# A nanobody against a winged helix-turn-helix protein

A tryptophan on one of the target's helices offers its broad indole ring to a binder, with a phenylalanine on the following loop and charged side chains nearby. The target is a winged helix-turn-helix domain-containing protein from Hyphomicrobiales.

Target sequence: MQPDCTCPVCGSSVTEIPVTILPERGMVVANGRFANLTGHEMLILQRLAEVFPRVLSKEAALEWMYQFNPDEEPEIKIIDVYVCKVRKKLAPIGVRIDTLWGKGYALAISSKPQIVSEAA

Starting nanobody: DVQLVESGGGLVQAGGSLGLSCAASGTFSYGGVVGWYRQAPGKQREMVATSRFGVGTRYADSAKGRFTISRDNAKNTVYLQMNSLKPEDTAVYYCNYGTFPLDNKKLSYWGQGTQVTVSS

Co-folded model of the target and the binder:
């Protein structure tokens, strides 16, 4: 028996729980579950969320992560490493990251994530 | 616009300690970078310590082990605790906040500076 499914008419999940990002707690909540991310992993997820639904190029991600520490800027491949780590941690909570070859990465979710800050 | 106001500077004897504060007129965003820079007479402004929320801190070699940057996000305030001060620490100390909004280029805000003088 299949109690939950994607509606074939509208193409979306019957029940959607927004993706919520709590950067200060290093935490991502989706589908009644959560994942913990490190500081650099959270930085890249935050930027993916902010550009959603657009594609985040690897160049834009690198600039975001290292613009304030340019003498520590690694090779662009580090973006692929961080996306891989984030992808592994988010898969169990149902949040996917698409690779758009030659363009970059995008969140594959139904709606823009909510970023919740503890600071007023 | 974010305004930054430094305080806590003054005259202190070598070997002494001094705490600097920087109050901001707005909240620090996650992924933004707060920091302390200093400029001695006849020298270029140099980084002393920076903190990127959720990621970590960096220190200049001259500051490691003696200075500690910290932040209180509820008060929109960043601190620099300076211990074991030396005459070569004499400088104007500046607070900086860097941010990277999506629709703007990198934005950087500077305080007016606070004088620290270390007598021998």
């Amino acid at each position: 028996m299949q109690p939950d499914c994607t509606c074939p008419v509208c193409g979306s999940s019957v029940t959607e729980i927004p993706v919520t990002i709590l950067p200060e707690r290093g935490m991502v909540v989706a589908n009644g579950r959560f994942a913990n991310l490190t500081g650099h992993e959270m930085l890249i997820l935050q930027r993916l969320a902010e550009v959603f639904p657009r594609v985040l190029s690897k160049e834009a991600a690198l600039e975001w992560m290292y613009q304030f520490n340019p003498d520590e800027e690694p090779e662009i491949k580090i973006i692929d490493v961080y996306v891989c780590k984030v992808r592994k941690k988010l898969a169990p909570i149902g949040v996917r990251i698409d690779t758009l070859w030659g363009k970059g990465y995008a969140l594959a979710i139904s709606s823009k994530p909510q970023i919740v800050s503890e600071a007023a | 616009d974010v305004q930054l106001v430094e305080s806590g500077g003054g005259l202190v004897q070598a070997g002494g300690s001094l705490g600097l504060s920087c109050a901001a007129s707005g909240t620090f965003s996650y992924g933004g970078v707060v920091g302390w820079y200093r400029q001695a007479p006849g020298k270029q402004r140099e980084m002393v310590a920076t903190s990127r929320f959720g990621v970590g801190t960096r220190y200049a070699d001259s500051a490691k082990g003696r200075f500690t940057i910290s932040r209180d996000n509820a008060k929109n305030t960043v601190y620099l605790q300076m211990n074991s001060l030396k005459p070569e620490d004499t400088a104007v100390y500046y607070c900086n906040y860097g941010t990277f909004p999506l629709d703007n280029k990198k934005l950087s805000y500077w305080g007016q500076g606070t004088q620290v003088t270390v007598s021998s």

All structures and binding verdicts here are computed predictions, untested by experiment. Numbering runs sequentially along each chain and follows no antibody scheme. Each mutant is made from, and compared with, the best design so far, called the reference.

## CDR2 beside target Leu43

R52M replaces a CDR2 arginine that lies against target Leu43 and hydrogen-bonds to the backbone of target Trp64 and Met65. By the model, the mutant is far less likely to bind. No reliable pose emerges, plausibly because methionine cannot donate the hydrogen bonds that help position the loop. Arg52 stays.

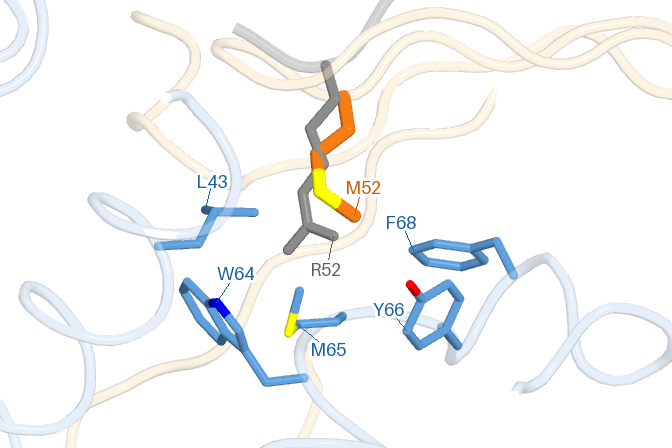
R52M, with the old side chain in gray, the new one in orange, and target Leu43, Trp64, Met65, Tyr66 and Phe68 in blue. Only one of the repeated predictions is pictured each time, with dashes for its possible hydrogen bonds; the text counts only contacts that most of the models share.

V55I lengthens another CDR2 residue resting on target Leu43. The modelled likelihood of binding hardly moves. Isoleucine keeps that contact and also reaches target Gly39 and His40, but the extra surface appears to add little, so the reference keeps valine.

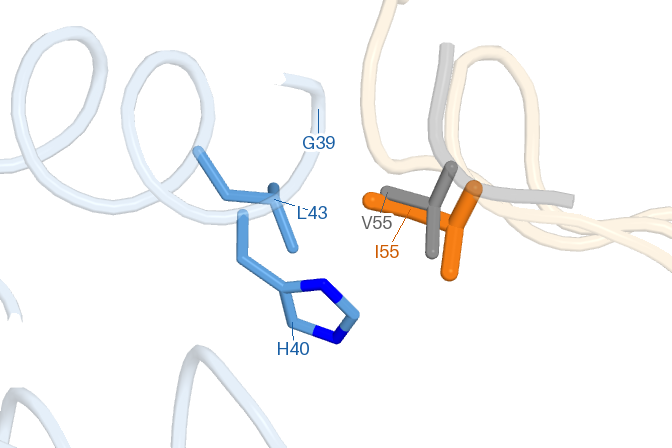
V55I beside target Gly39, His40 and Leu43.

## CDR3 near target Arg47, and the neighboring loops

L102Y puts a phenol in place of the CDR3 leucine that leans on target Arg47 and Glu50. Predicted binding becomes much less likely, and leucine is retained. The model cannot place this mutant with confidence; perhaps the long, rigid ring fits poorly where leucine meets the hydrocarbon stems of those charged residues.

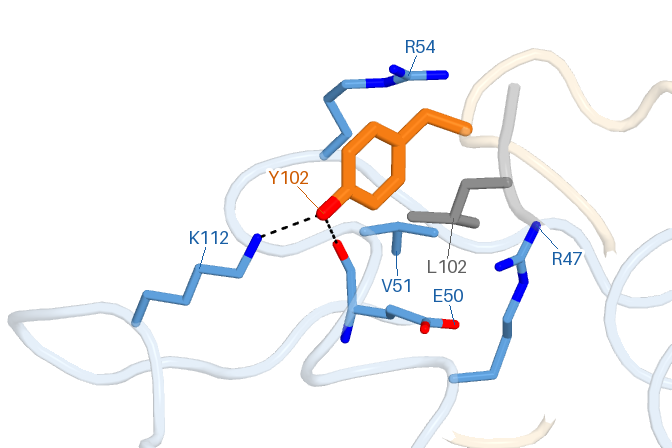
L102Y with target Arg47, Glu50, Val51 and Arg54.

P101A removes the ring of a CDR3 proline that only grazes target Arg47. This mutant is more likely to bind, by the model, and becomes the reference. The backbone of Ala101 now hydrogen-bonds to Arg47, possibly because the loop can adjust once proline's constraint is gone.

Binder Tyr30 shifts too. It leaves target Met42 and Leu43, loses its backbone hydrogen bond to Gln46, and gains contact with Glu24 and a hydrogen bond to Ser117. The benefit may therefore extend beyond CDR3.

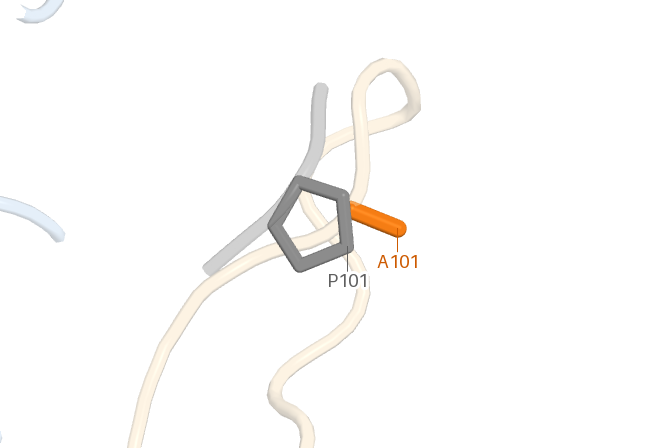
P101A, with the old binder superimposed on the new pose.

Y30F strips the hydroxyl from that CDR1 tyrosine, which sits against target Pro23, Glu24 and Ser117 and hydrogen-bonds to the serine. The model finds binding about as likely as before. Phenylalanine touches target Pro23, Ile115, Val116 and Ser117, suggesting that ring packing can do the job without the hydrogen bond. The reference is unchanged.

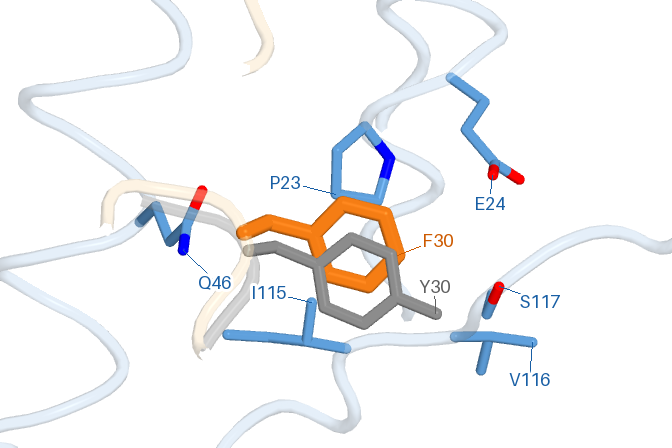
Y30F among target Pro23, Glu24, Ile115, Val116 and Ser117.

R52M is now made in the Ala101 background, where the arginine contacts target Leu43 and Phe68 and still bonds to the backbone of Trp64 and Met65. The mutant is predicted less likely to bind and is set aside. Methionine lies against target Leu43, Gln67 and Phe68, while binder Tyr30 moves from target Ser117 to Gln46. Nonpolar contact apparently cannot replace arginine's hydrogen bonds to the backbone carbonyls.

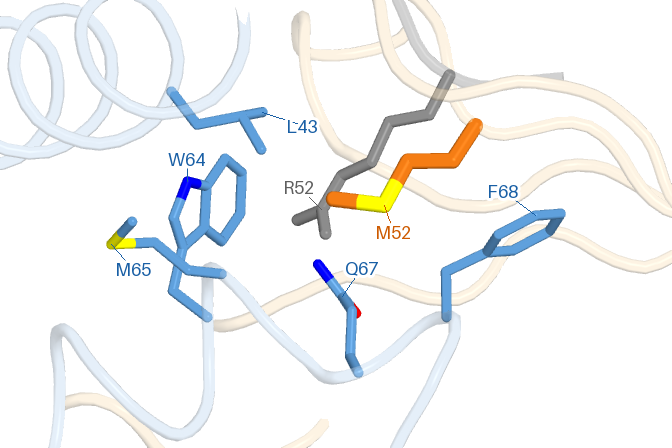
R52M with target Leu43, Trp64, Met65, Gln67 and Phe68.

## Around target Trp64

T99K brings a long, positively charged side chain to a CDR3 position where threonine just brushes target Trp64. The modelled chance of binding drops sharply, so threonine remains. Lysine finds no lasting partner on the target, although binder Asn104 gains a hydrogen bond to target Glu63. Threonine may matter more for the loop's shape than for direct contact.

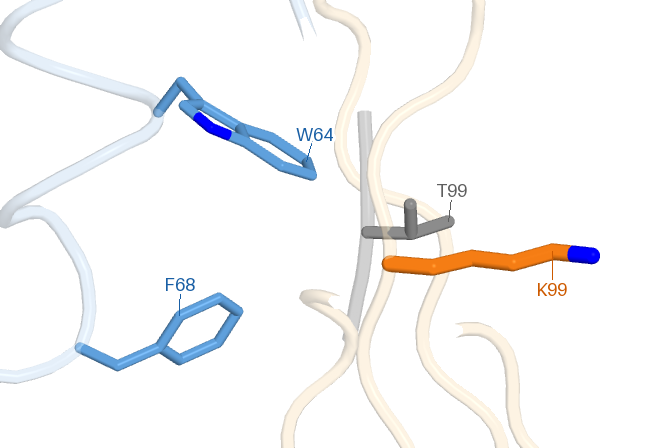
T99K near target Trp64 and Phe68.

F100W enlarges the CDR3 ring that lies across target Glu63, Trp64 and Gln67, at a residue whose backbone hydrogen-bonds to target Arg47. Binding is far less likely by the model, and the substitution is dropped. With no dependable pose to inspect, crowding by the larger indole is only a possible explanation.

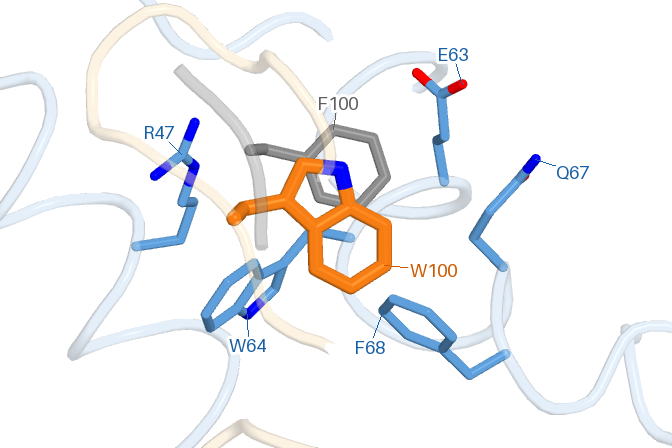
F100W with target Arg47, Glu63, Trp64, Gln67 and Phe68.

G31A adds a methyl group to a CDR1 glycine in faint contact with target Leu43, Gln46 and Trp64. The model rates the mutant less likely to bind. Alanine does settle against Trp64, so the contacts alone do not explain the loss. The loop may need the flexibility or small size of glycine, which stays.

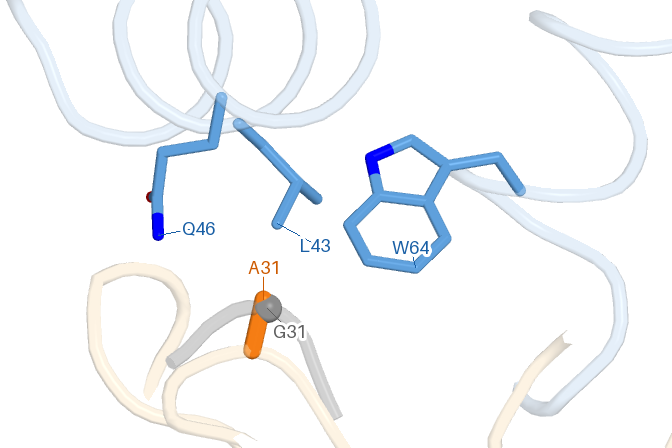
G31A beside target Leu43, Gln46 and Trp64.

T99L exchanges the threonine at the edge of target Trp64 for a larger, nonpolar residue. This design is much less likely to bind in the prediction and is not kept. It yields no trustworthy pose. Since leucine is neutral, charge cannot be the whole problem at this position; threonine's hydroxyl or its branching near the backbone may be what counts.

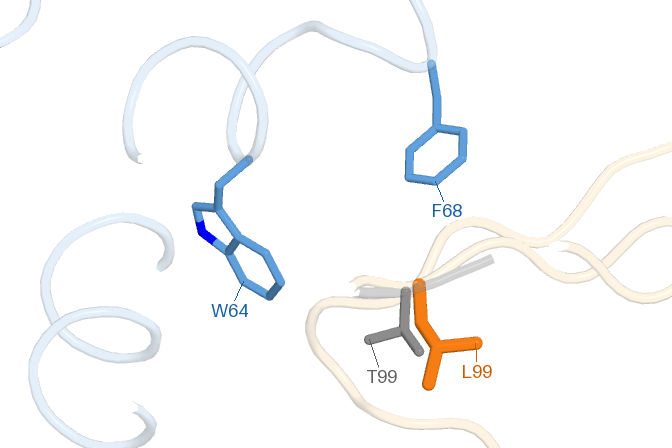
T99L near target Trp64 and Phe68.

N104W replaces a CDR3 asparagine that hydrogen-bonds to target Arg47 and rests on Ala60. The predicted likelihood of binding falls steeply, leaving asparagine in place. The complex is too uncertain to read, but a bulky indole would presumably struggle to reproduce the small amide's fit and hydrogen bonding.

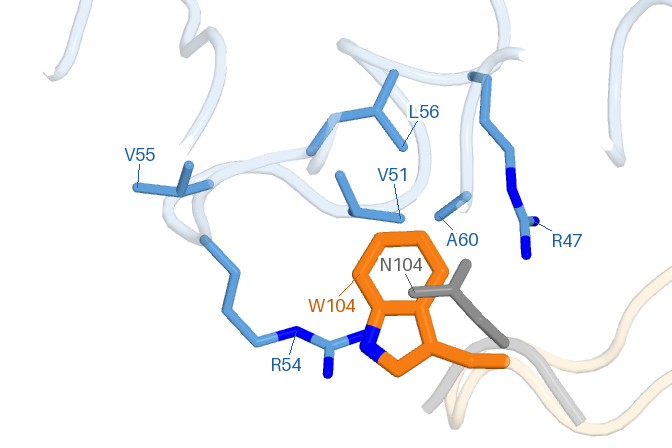
N104W with target Arg47, Val51, Arg54, Leu56 and Ala60.

F100L trades the ring against target Glu63, Trp64 and Gln67 for a smaller aliphatic side chain. By the model, binding is more likely, and Leu100 joins Ala101 in the reference. Leucine keeps those neighbors and adds target Phe68, though the backbone hydrogen bond to Arg47 is absent in this pose.

Elsewhere, binder Arg58 gains a salt bridge with target Glu72, binder Leu102 meets target Glu50, and binder Asn104 bonds to the backbone of target Ala60. A more compact hydrophobic residue probably lets the surrounding loop seat better.

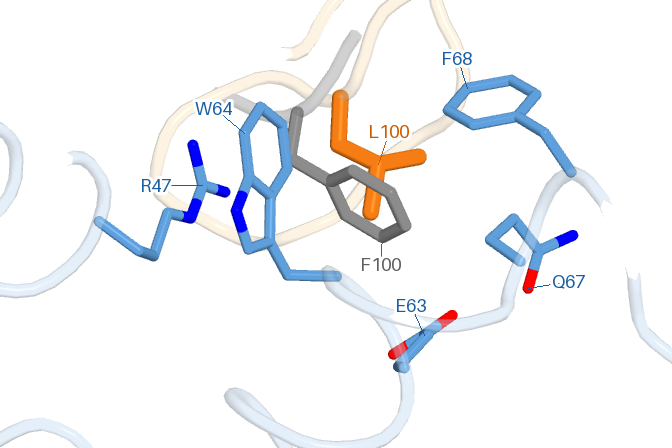
F100L among target Arg47, Glu63, Trp64, Gln67 and Phe68.

L100S puts a small polar residue where leucine covers target Glu63, Trp64, Gln67 and Phe68. The result is far less likely to bind, according to the model. Serine hydrogen-bonds to target Arg47 and Gln67 and still touches Trp64, but binder Asn104 loses its bonds to target Ala60 and Glu63. The new polar contacts seem a poor exchange for hydrophobic coverage, and leucine is kept.

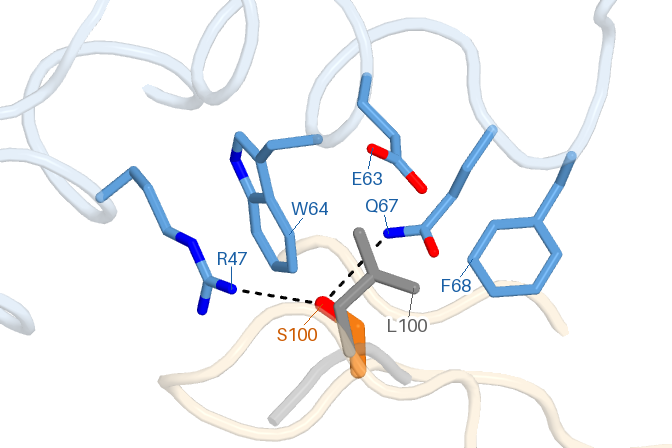
L100S with target Arg47, Glu63, Trp64, Gln67 and Phe68.

T99W installs an indole where threonine lightly touches target Trp64 and Phe68. Modelled binding is less likely, so the reference stands. Tryptophan contacts target Glu50 and Trp64. Binder Tyr30 gains a hydrogen bond to the backbone of target Gly39, the Leu100 backbone bonds to target Arg47, and binder Lys106 reaches target Phe68. These gains leave the decline unexplained, though a structural role for threonine would fit this mutant as well as the lysine and leucine ones.

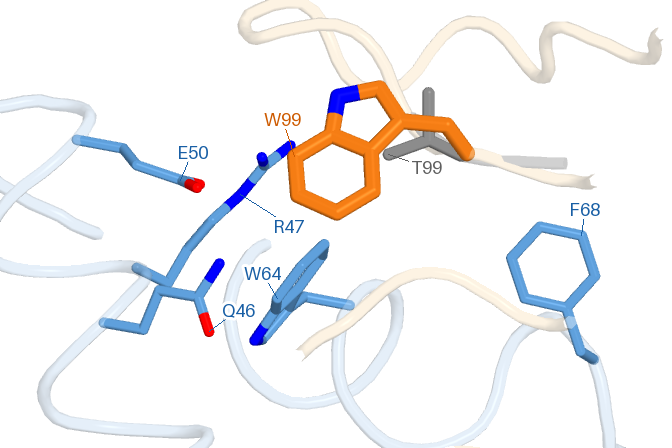
T99W beside target Gln46, Arg47, Glu50, Trp64 and Phe68.

## Target Glu50, Phe68 and the CDR1 side

L102F places an aromatic ring where the CDR3 leucine meets target Glu50. The model judges this mutant less likely to bind, and it is not carried forward. Phenylalanine contacts target Arg54 instead; the binder's Leu100 backbone bonds to target Arg47, and its Val55 leaves target Leu43. Together with L102Y, this suggests that a ring suits the position poorly, with or without a hydroxyl.

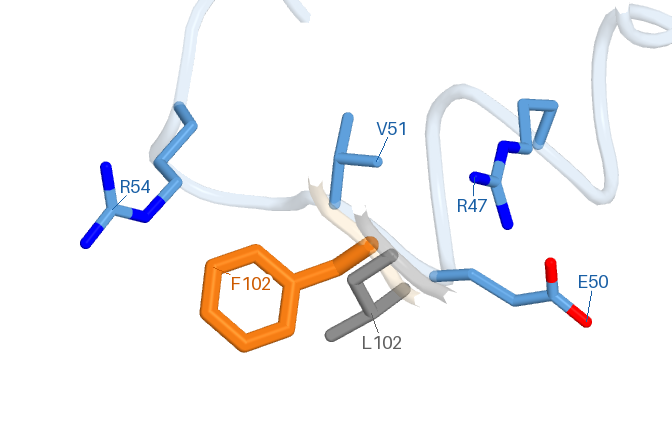
L102F with target Arg47, Glu50, Val51 and Arg54.

G98T gives a side chain to a CDR3 glycine that scarcely reaches target Phe68. Binding becomes more likely by the model, and the reference now carries Thr98 with Leu100 and Ala101. Threonine rests against the Phe68 ring, plausibly filling space that glycine leaves empty. Binder Tyr30 also gains a hydrogen bond to target Glu24. The gain comes even though binder Val55 parts from target Leu43 and binder Arg58 loses its salt bridge with target Glu72.

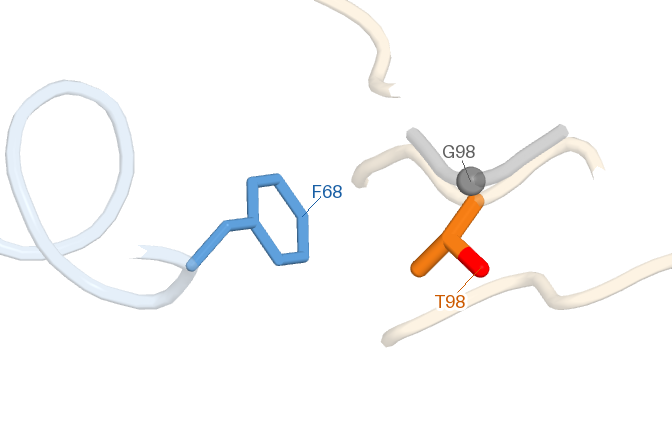
G98T next to target Phe68.

Y30F is made again in this background, where tyrosine touches target Pro23, Glu24, Ile115 and Ser117 and hydrogen-bonds to Glu24 and Ser117. The predicted chance of binding is essentially level, and tyrosine stays. Phenylalanine keeps the same neighbors without the hydrogen bonds, which may bring little net benefit because water can satisfy the same polar groups.

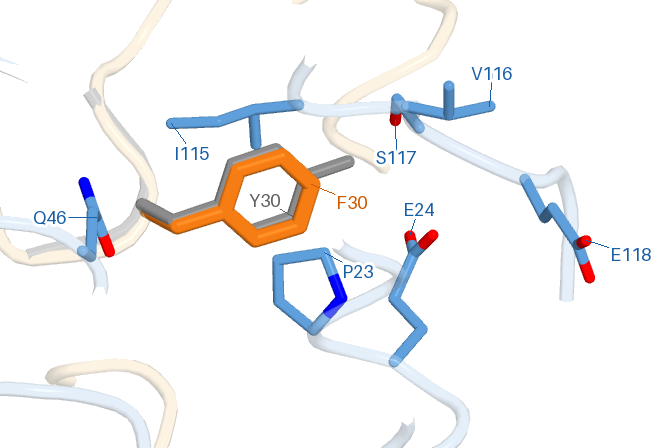
Y30F among target Pro23, Glu24, Ile115 and Ser117.

F28L changes a CDR1 phenylalanine with no persistent contact to the target. The mutant is about as likely to bind as the reference, by the model, and is not adopted. Leucine makes no stable contact either, consistent with a position outside the interface.

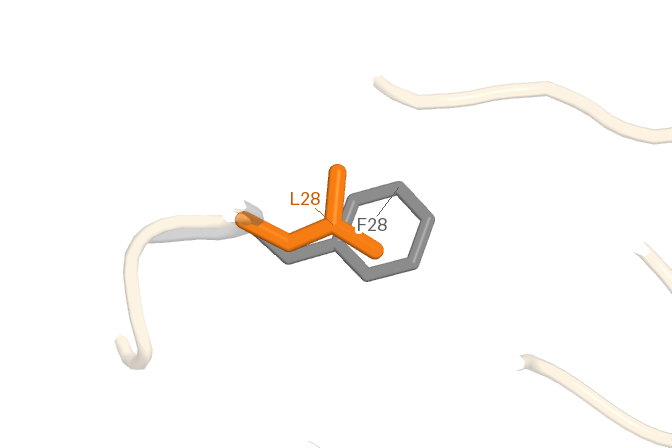
The F28L substitution in close-up.

V33I extends the CDR1 valine that lies against target Phe68. In the prediction, binding turns less likely, so valine is retained. Isoleucine touches the same ring, and the contacts offer no clear cause. There may be little room for another carbon, since binder Arg52, Thr98 and Leu100 also gather around Phe68.

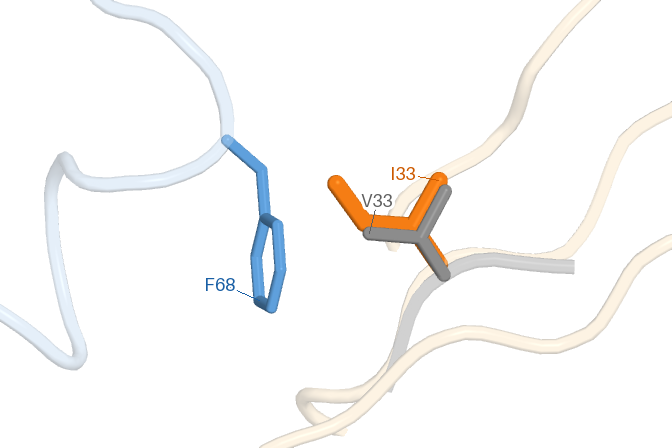
V33I next to target Phe68.

## The interface as a whole

The best design combines G98T, F100L and P101A. By the model it is far more likely to bind than the starting nanobody, although confidence in its predicted interface is only moderate.

Final nanobody: DVQLVESGGGLVQAGGSLGLSCAASGTFSYGGVVGWYRQAPGKQREMVATSRFGVGTRYADSAKGRFTISRDNAKNTVYLQMNSLKPEDTAVYYCNYTTLALDNKKLSYWGQGTQVTVSS

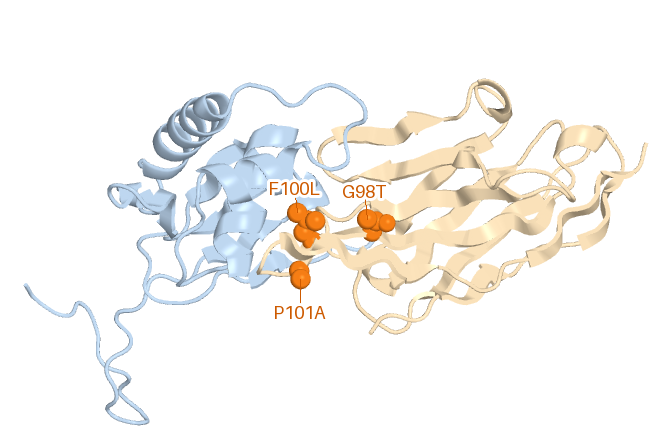
The final complex, with the target in pale blue, the binder in pale orange, and side chains that differ from the start as orange spheres.

The predictions favor compact side chains fitted around target Trp64 and Phe68. At binder position 100, leucine does better than phenylalanine, while tryptophan and serine do badly. Threonine is preferred to glycine at 98, where it meets Phe68. Nearby, binder Gly31, Val33 and Thr99 are best left alone, as every larger replacement tried lowers the predicted likelihood of binding.

Around that patch, the model favors arginine at binder position 52, bonded to the target backbone at Trp64 and Met65. It prefers alanine to proline at 101, with a backbone hydrogen bond to target Arg47, and a small polar asparagine to tryptophan at 104, bonded to target Arg47, Ala60 and Glu63. Leucine suits binder position 102 beside target Glu50. The binder is more tolerant elsewhere, accepting tyrosine or phenylalanine at 30, valine or isoleucine at 55, and phenylalanine or leucine at 28.

The predictions argue against giving up the hydrogen bonds of Arg52 and against adding aromatic bulk at binder positions 99, 100, 102 or 104. Extra contacts alone are a poor guide here, and the favored changes are modest ones that appear to help CDR3 sit against the target.